# Reading an Antibody Interface Swap by Swap: A Bacterial Cytoskeletal Protein

The target is a polymer-forming cytoskeletal protein from Planctomycetota.

Target sequence: MAENSGGNTVIGSDASFKGEITFEGAMRVDGKFEGKIHSKGKLSLGRTAEIQAEVNAAHVTIEGGFRGQVSAQDRVEIAATARVQGDIRSTKLVVAEGATLVGNVNVSPDALKGSAPVNPQQPRPPEPPRR

Starting antibody, heavy chain (HC) and light chain (LC), each numbered sequentially from its first residue: VH: QVQLVQSGSELKKPGASVKVSCKASGYNFKFFNINWVRQAPGQGLEWMGWIGPGSGGATYAQGFTGRFVFSLDTSVSTAYLQISSLKAEDTAVYYCARLAEGEDDPFDLLLGLGVWGQGTTVTVSS VL: DIQMTQSPSTLSASVGDRVTITCRASQSIYDDLAWYQQKPGKAPKLLIYKASTLQSGVPSRFSGSGSGTEFTLTISSLQPDDFATYYCQQGRYLPWTFGQGTKLEIK

Structure prediction before any mutation:
Amino acid sequence: MAENSGGNTVIGSDASFKGEITFEGAMRVDGKFEGKIHSKGKLSLGRTAEIQAEVNAAHVTIEGGFRGQVSAQDRVEIAATARVQGDIRSTKLVVAEGATLVGNVNVSPDALKGSAPVNPQQPRPPEPPRR
Amino acid sequence: QVQLVQSGSELKKPGASVKVSCKASGYNFKFFNINWVRQAPGQGLEWMGWIGPGSGGATYAQGFTGRFVFSLDTSVSTAYLQISSLKAEDTAVYYCARLAEGEDDPFDLLLGLGVWGQGTTVTVSS
Amino acid sequence: DIQMTQSPSTLSASVGDRVTITCRASQSIYDDLAWYQQKPGKAPKLLIYKASTLQSGVPSRFSGSGSGTEFTLTISSLQPDDFATYYCQQGRYLPWTFGQGTKLEIK
């Protein structure tokens, strides 16, 4: 796949990690992770993932369970199977119908330029699922 | 064990300010929102909003977008509710609360408010 | 805002009775409803979430049912410890809203 050609780190569904990971290209997590994730690349959290983390990346796709904070320079995508609690900051946010999202969202061109969080009530997709 | 312990009751005059604290223990504070719930004397429960421990971003219910401010100090796992320019109608019990966790899926975040502080009574009278 | 309406507002019953409290939402909240018990001077206690799932540690005489706009809390055999006020709460849409409460008096 062309989108994974810059580097390939996979944490499988039977793995459990606690700590801090830095990666350059792409990483997929299908297992359990607690800690910090830093990258200028793409992070994919699969359907079986159970993540409690502070995440900084360019792209973040969430299909599984996530609790914590996400800062994504380019985009956050919340899939229909995702169950997310926490803060999201990004220039773009896509939330699929069916996703659960409980938390504060800051989506703007300036979300990551060091501005203090501004948290007015933000628009949500129709019927945000609270599973 | 997961706990939320609130500061003691306050007696204030109109126009003053109050700051209620909510100290969390027994879980990783930075991964859960703290909700604030108001109960005026003889009345029901009213969700005021929540604050996320990451950026400290807050969401307020419509009636609470002015004089009510949520804040955090993550170094001591404590959330705060500050009410400025107190009015008699602010007399109430104020609760902090956190979502329950599911036994089968700890990321099922729609479990209702399973952890509550004991409440802080704020009384505003001349 | 989603209006949550409970009935009755007050209910008197005897120990051993079967008691039913109802909660109506102004629009569909699917199954995103929780029930709480509150005793005077105490914080609310979560009883039921997702309309029908019993919270850990809650006695099995409590049960919930319903979906969409109509929900019920049932106590199958009332005990003295069940004297309290009961609230429903929808968790589907912000702001989260509570019903006005049902005071259960044991007589």

Every structure and every outcome below is computed, not measured: a model predicts each complex, and each effect comes from comparing the predicted interfaces.

## 1. HC K30Y with LC D32S

The first variant makes two swaps, K30Y in CDR-H1 of HC and D32S in CDR-L1 of LC. Predicted binding is weaker than for the starting antibody, which stays the current lead. HC Lys30 begins with a salt bridge to target Glu54, and its backbone hydrogen-bonds to target Gln69. LC Asp32 has no lasting contact with the target. Neither new side chain is placed with confidence, so the model cannot say what Tyr30 or Ser32 does. A likely factor is charge: tyrosine is neutral and cannot replace lysine's salt bridge to an acidic residue. Because the swaps come together, their shares of the loss stay unknown.

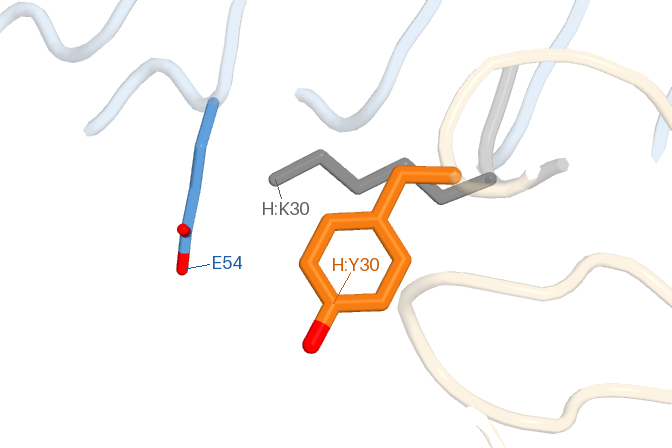
Close-up of HC K30Y with target Glu54, the old side chain in gray, the new one in orange and the target in blue. In every panel, a dashed line is a polar contact in that particular model; the text goes by what most predictions agree on, which may be fewer bonds.

## 2. HC N28K with HC S55W

Both swaps here are in HC: N28K in CDR-H1 and S55W in CDR-H2. The pair ranks better than the starting antibody and becomes the current lead. Asn28 makes only a faint contact with target Glu34, whereas Lys28 forms a salt bridge with it, despite lying near another positive charge, target Lys18. Ser55 starts with two hydrogen bonds to target Asp87, one from its backbone and one from its side chain. Trp55 gives these up and spreads over target Gln69, Asp87, Ile88, Arg89, Asn106 and Pro117. The binding pose shifts, and the backbone of HC Gly56 now hydrogen-bonds to Asp87. The broad contact of a large aromatic ring probably helps, but this variant alone cannot divide the credit between Lys28 and Trp55.

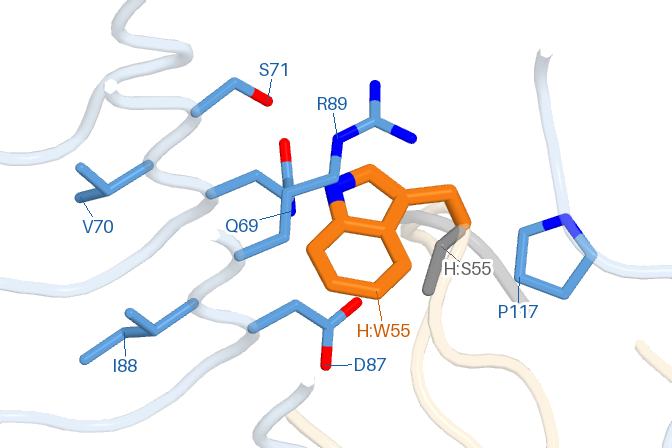
Close-up of HC S55W with target Gln69, Val70, Ser71, Asp87, Ile88, Arg89 and Pro117.

## 3. HC F31Y with LC L94F

This variant joins F31Y in CDR-H1 of HC to L94F in CDR-L3 of LC. It is computed to be unfavorable, so both swaps are dropped. In the current lead, HC Phe31 lies against target Glu34, Gln52, Ala53 and Arg67. Tyr31 keeps most of that surface and adds a side-chain hydrogen bond to the backbone of Gln52, but its contact with Ala53 is gone. On LC, neither Leu94 nor Phe94 holds a lasting contact with the target. One possible reason is that tyrosine's hydroxyl brings polarity to a spot where phenylalanine offers a purely nonpolar ring. The LC swap may contribute too, and the contacts do not settle it.

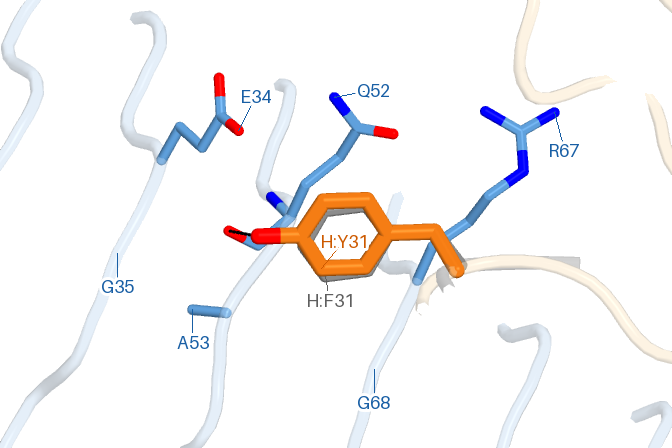
Close-up of HC F31Y with target Glu34, Gly35, Gln52, Ala53, Arg67 and Gly68.

## 4. HC D105G

A single swap, D105G, falls in CDR-H3 of HC. Predicted affinity falls, and Asp105 is kept. Asp105 sits between opposite influences: it forms a salt bridge with target Arg83 but also lies near target Glu50, which carries the same negative charge. Gly105 makes only a slight contact with Glu50. The pose shifts, HC Leu110 gains contact with target Gln85, and HC Lys28 moves away from target Lys18. The simplest inference is that glycine, having no side chain, leaves nothing to make a polar contact here.

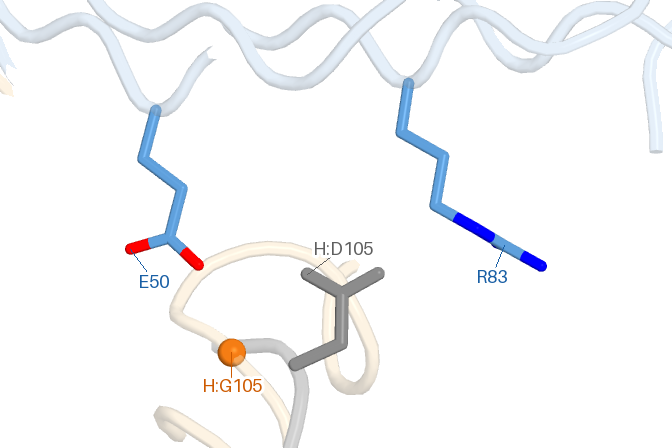
Close-up of HC D105G with target Glu50 and Arg83.

## 5. HC W55T with LC W96F

Two tryptophans are replaced together: W55T in CDR-H2 of HC and W96F in CDR-L3 of LC. Predicted binding is much weaker, and the current lead is unchanged. HC Trp55 covers target Gln69, Asp87, Ile88, Arg89, Asn106 and Pro117, while LC Trp96 rests against target Val102. The model places neither Thr55 nor Phe96 reliably, so no new contacts can be credited to them. Both replacements are smaller than tryptophan, and lost contact area is a reasonable explanation. How much of the large drop belongs to each chain cannot be read from this pair.

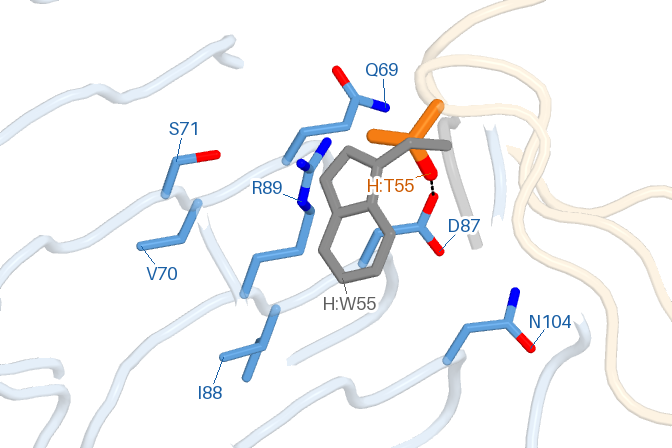
Close-up of HC W55T with target Gln69, Val70, Ser71, Asp87, Ile88, Arg89 and Asn104.

## 6. HC G57Q

G57Q, alone in this variant, lies in CDR-H2 of HC, two residues after Trp55. It ranks far better than the current lead and takes its place. Gly57 makes only faint contact with target Asp87 and Asn104. Gln57 lies against Asn104, and its backbone hydrogen-bonds to the same residue. Nearby, HC Lys30 regains its salt bridge with target Glu54, and the backbone hydrogen bond to Asp87 passes from HC Gly56 to HC Gly54. Glutamine probably helps by supplying a side chain where glycine has none. Still, the direct gain is modest beside so large a predicted effect, and the contacts explain it only in part.

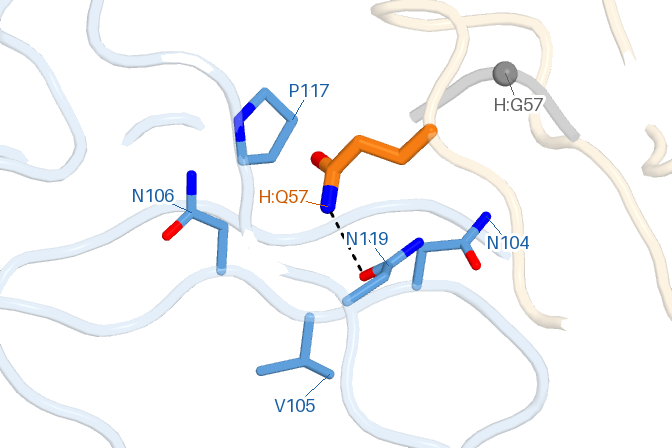
Close-up of HC G57Q with target Asn104, Val105, Asn106, Pro117 and Asn119.

## 7. HC W55S with HC Q57G

This variant returns two CDR-H2 positions of HC to their starting residues, through W55S and Q57G. The result is computed to be strongly unfavorable, and Trp55 and Gln57 both stay. In the current lead, Trp55 covers target Gln69, Ser71, Asp87, Ile88 and Arg89. Ser55 touches only Asp87, though it hydrogen-bonds to it through both backbone and side chain. Gly57 keeps the backbone hydrogen bond to target Asn104 but loses the side-chain contact. The pose shifts, and HC Gly54 loses its hydrogen bond to Asp87. Two smaller residues leave less contact surface, which plausibly outweighs the hydrogen bonds serine gains. The two effects are not separated here.

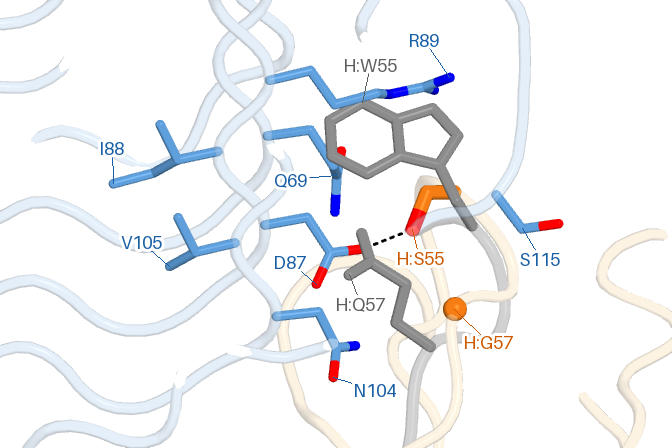
Close-up of HC W55S and Q57G with target Gln69, Asp87, Ile88, Arg89, Asn104, Val105 and Ser115.

## 8. HC G54A

G54A adds a single methyl group in CDR-H2 of HC, next to Trp55. Predicted affinity is about the same, so the current lead stands with Gly54. The backbone of Gly54 hydrogen-bonds to target Asp87. With Ala54 that bond is gone, but the new methyl group rests against target Gln69. Elsewhere, HC Phe31 gains contact with target Glu34, while HC Lys30 loses its salt bridge with target Glu54. These small gains and losses may roughly cancel.

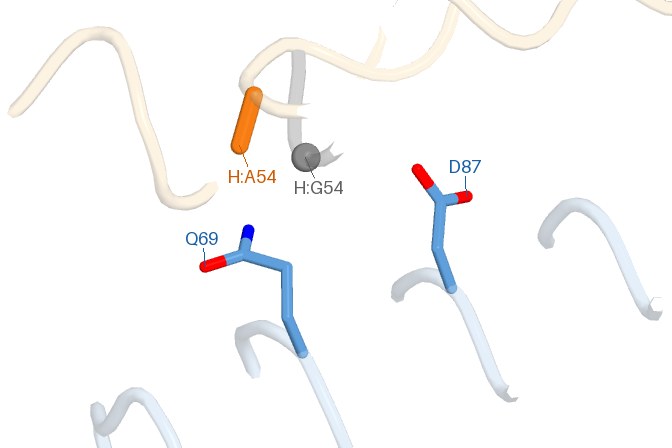
Close-up of HC G54A with target Gln69 and Asp87.

## 9. HC D105S

CDR-H3 of HC is tested again at position 105, now with D105S. Predicted binding is essentially unchanged, and Asp105 remains in the current lead. The swap removes the salt bridge with target Arg83 and also the nearby clash of negative charges with target Glu50. Ser105 instead hydrogen-bonds to Glu50. A small polar side chain seems able to make up for the lost charge. Set beside the weaker glycine variant, which was tested in an earlier lead, this suggests that position 105 needs some polar side chain more than it needs that particular salt bridge.

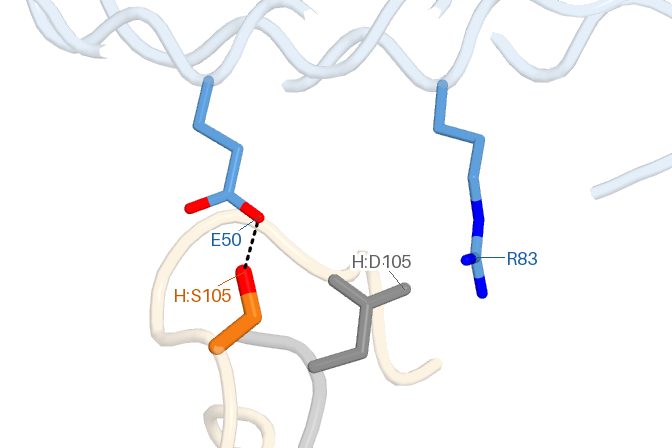
Close-up of HC D105S with target Glu50 and Arg83.

## 10. LC Y93F

Y93F, in CDR-L3 of LC, removes one hydroxyl group. The variant ranks level with the current lead, which is retained. Neither Tyr93 nor Phe93 keeps a lasting contact with the target, so the hydroxyl has no visible role at the interface. The pose does shift, and HC Leu110 gains contact with target Val102, but this brings no clear predicted benefit.

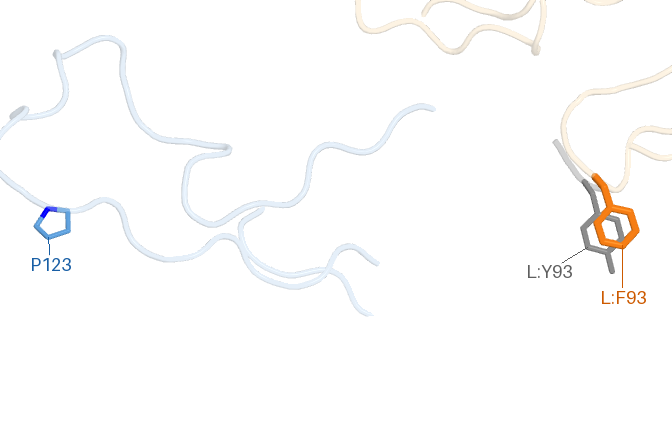
Close-up of LC Y93F with target Pro123.

## 11. LC Y93T with LC L94V

Two neighboring CDR-L3 residues of LC change together, Y93T and L94V. Predicted affinity neither rises nor falls appreciably, and neither swap is carried forward. Position 93 again has no lasting contact, before or after. Leu94 touches target Pro123 only lightly, while Val94 settles against target Gln122. HC Leu110 loses its contact with target Thr100. Valine is smaller than leucine but still nonpolar, which may be why position 94 accepts it.

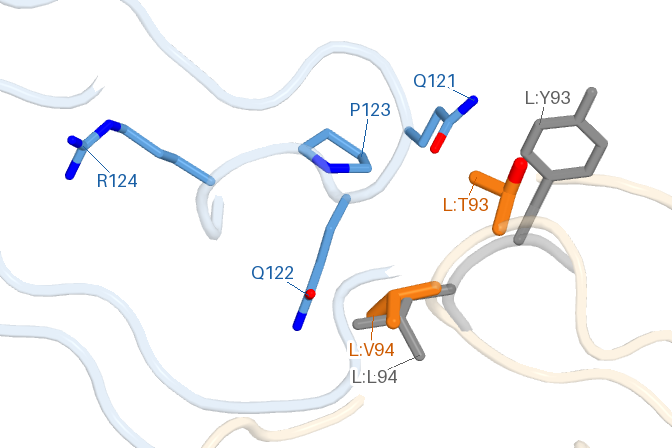
Close-up of LC L94V and Y93T with target Gln121, Gln122, Pro123 and Arg124.

## 12. LC L94S

L94S puts a small polar residue at the same CDR-L3 position of LC. The variant ranks worse, and Leu94 stays. Its light contact with target Pro123 disappears, and Ser94 finds no lasting replacement. HC Gly54 also loses its backbone hydrogen bond to target Asp87, although the G54A variant loses that bond at no clear predicted cost. Serine's polarity and small size probably suit the spot beside a proline less well than a nonpolar side chain does, but such a faint contact explains the result only partly.

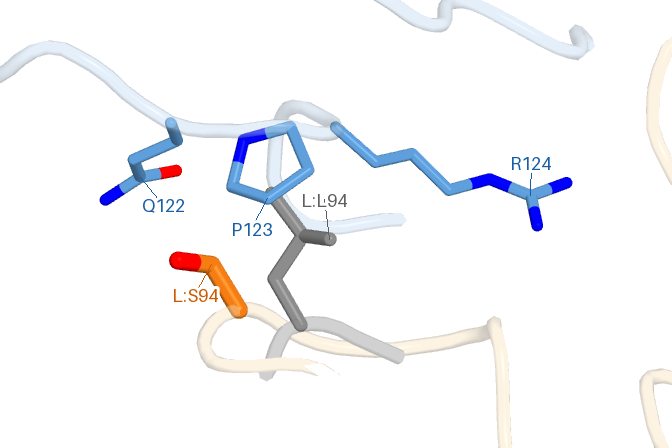
Close-up of LC L94S with target Gln122, Pro123 and Arg124.

## 13. HC L110F

L110F enlarges a nonpolar side chain in CDR-H3 of HC. Predicted binding drops sharply, so Leu110 is kept. Leu110 rests against target Thr100, whereas Phe110 has no lasting contact with the target. Its neighbors partly compensate: HC Phe107 reaches target Arg83 and HC Leu109 reaches target Val102, while HC Asp105 is no longer near target Glu50. The bulkier ring may simply be hard to accommodate. Losing the Thr100 contact cannot be the whole story, since the Y93T and L94V pair loses it too and ranks about level.

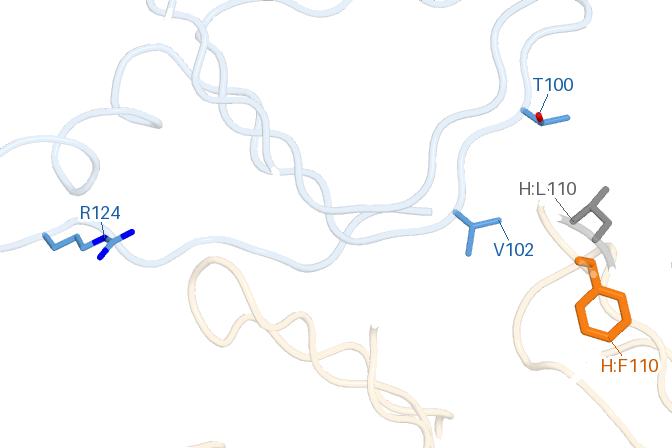
Close-up of HC L110F with target Thr100, Val102 and Arg124.

## 14. HC W55Y

W55Y exchanges one aromatic residue for another in CDR-H2 of HC, with nothing else altered. It is computed to be unfavorable, and Trp55 stays in the current lead. Tyr55 still lies against target Gln69, Asp87 and Arg89, and its side chain hydrogen-bonds to target Ser71. It loses the contact with target Ile88. Elsewhere, HC Phe31 gains target Glu34 and HC Lys30 loses its salt bridge with target Glu54. Tyrosine's smaller ring probably covers less of this surface, and the added hydrogen bond does not make up for it.

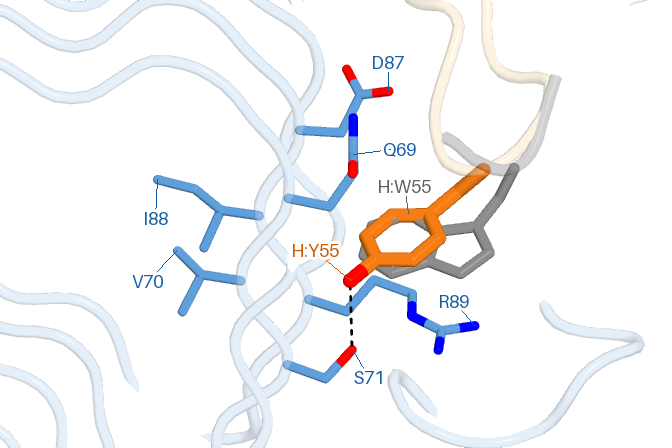
Close-up of HC W55Y with target Gln69, Val70, Ser71, Asp87, Ile88 and Arg89.

## 15. LC W96F

W96F in CDR-L3 of LC, seen earlier beside an HC swap, is now tested alone. Predicted binding is weaker, and Trp96 is retained. Trp96 rests against target Val102, but Phe96 makes no lasting contact. Other changes accompany the swap: LC Lys50 comes near target Arg131, another positive charge, HC Gly54 loses its hydrogen bond to target Asp87, and HC Leu110 leaves target Thr100. Phenylalanine is nonpolar too, so the likely shortfall is size: the smaller ring does not keep the contact with valine.

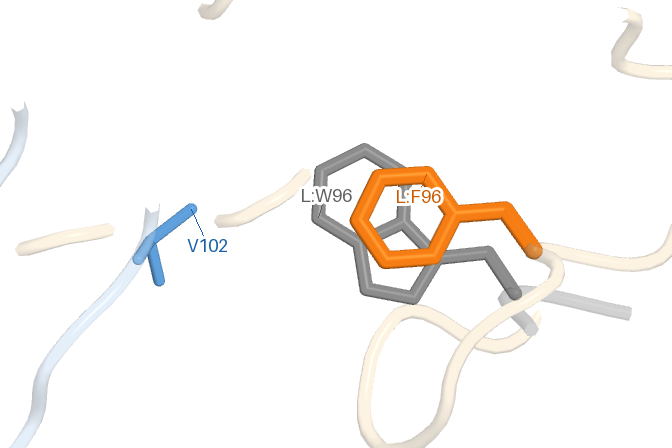
Close-up of LC W96F with target Val102.

## 16. HC N33L

N33L replaces a polar residue with a nonpolar one in CDR-H1 of HC. The variant ranks better and becomes the current lead. Asn33 only grazes target Asp87, Val102, Gly103 and Asn104. Leu33 lies firmly against target Gln85, Val102 and Gly103, and its backbone hydrogen-bonds to Gln85. HC Phe31 also gains target Glu34. There are costs: HC Lys30 loses its salt bridge with target Glu54, HC Leu109 leaves Gln85, and HC Leu110 leaves target Thr100. A nonpolar side chain beside Val102 is a sensible match, and it probably outweighs those losses.

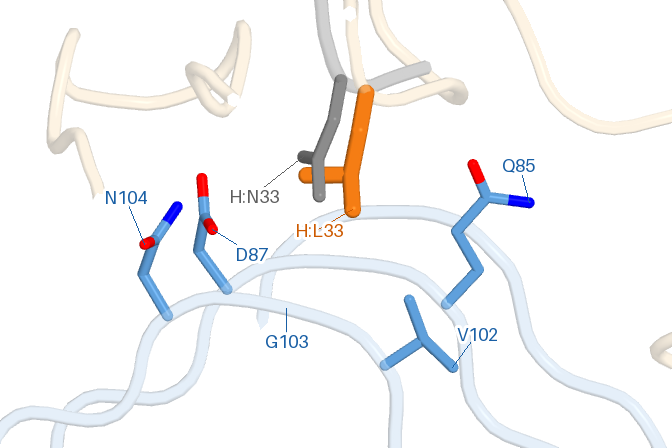
Close-up of HC N33L with target Gln85, Asp87, Val102, Gly103 and Asn104.

## 17. HC F31R

F31R places a long, positively charged side chain in CDR-H1 of HC. Predicted affinity falls steeply, and Phe31 is kept. Phe31 touches target Glu34, Gln52, Ala53, Arg67 and Gly68. Arg31 keeps only Gln52 and Arg67, adds a side-chain hydrogen bond to the backbone of Gln52, and the pose shifts. No salt bridge with Glu34 appears. As with tyrosine here, a new hydrogen bond accompanies reduced nonpolar contact, and that trade appears to be a poor one. Arginine's charge, close to target Arg67, may add to the cost.

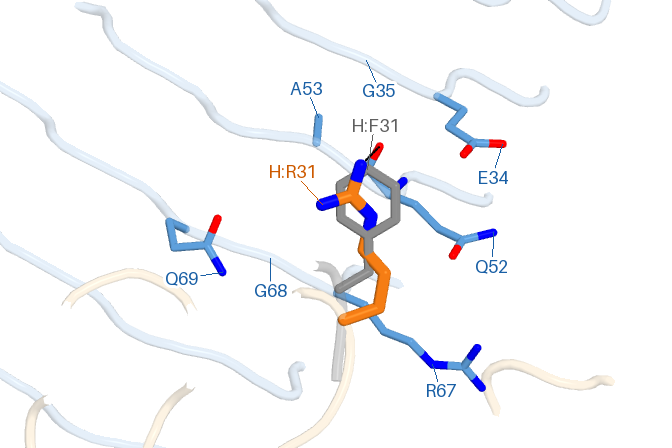
Close-up of HC F31R with target Glu34, Gly35, Gln52, Ala53, Arg67, Gly68 and Gln69.

The overall best is therefore the N33L variant, which carries HC N28K, N33L, S55W and G57Q and ranks far better than the starting antibody.

Final antibody, heavy and light chains: VH: QVQLVQSGSELKKPGASVKVSCKASGYKFKFFLINWVRQAPGQGLEWMGWIGPGWGQATYAQGFTGRFVFSLDTSVSTAYLQISSLKAEDTAVYYCARLAEGEDDPFDLLLGLGVWGQGTTVTVSS VL: DIQMTQSPSTLSASVGDRVTITCRASQSIYDDLAWYQQKPGKAPKLLIYKASTLQSGVPSRFSGSGSGTEFTLTISSLQPDDFATYYCQQGRYLPWTFGQGTKLEIK

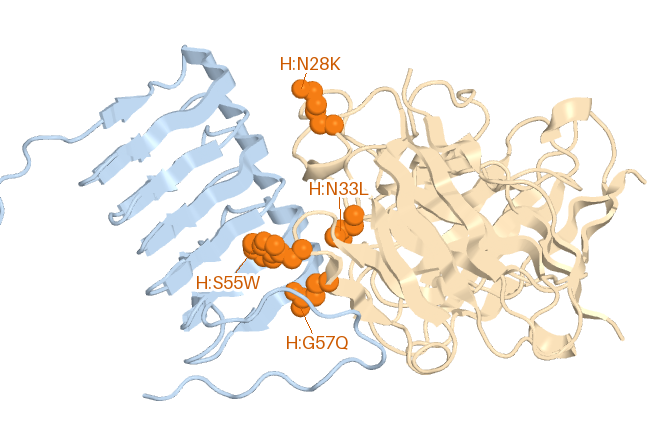
The whole final complex, with the target in pale blue, the antibody in pale orange and the side chains that differ from the start as orange spheres.

## What this target wants from a binder

The predictions favor a broad, largely nonpolar contact surface, with polar groups at selected points. HC position 55 wants tryptophan: tyrosine alone ranks worse, and the variants with serine or threonine rank far worse, though each includes a second swap. HC position 57 favors glutamine over glycine, and HC position 33 favors leucine over asparagine, where it meets target Val102.

HC position 31 is best left as phenylalanine. Arginine there is strongly unfavorable, and tyrosine also ranks worse, though only in a pair. HC position 110 keeps leucine, since phenylalanine costs much. LC position 96 keeps tryptophan against Val102.

HC position 105 accepts aspartate or serine, but glycine ranks worse. LC position 93 tolerates change, while LC position 94 appears to prefer a modest nonpolar residue to serine. Lysine at HC position 28 suits target Glu34 on charge grounds, but its benefit is never separated from that of Trp55. Lysine at HC position 30 is likewise tested only in a pair.

The main things to avoid are trimming the large aromatic residues, adding bulk at HC position 110, and giving up nonpolar contact for a single new hydrogen bond.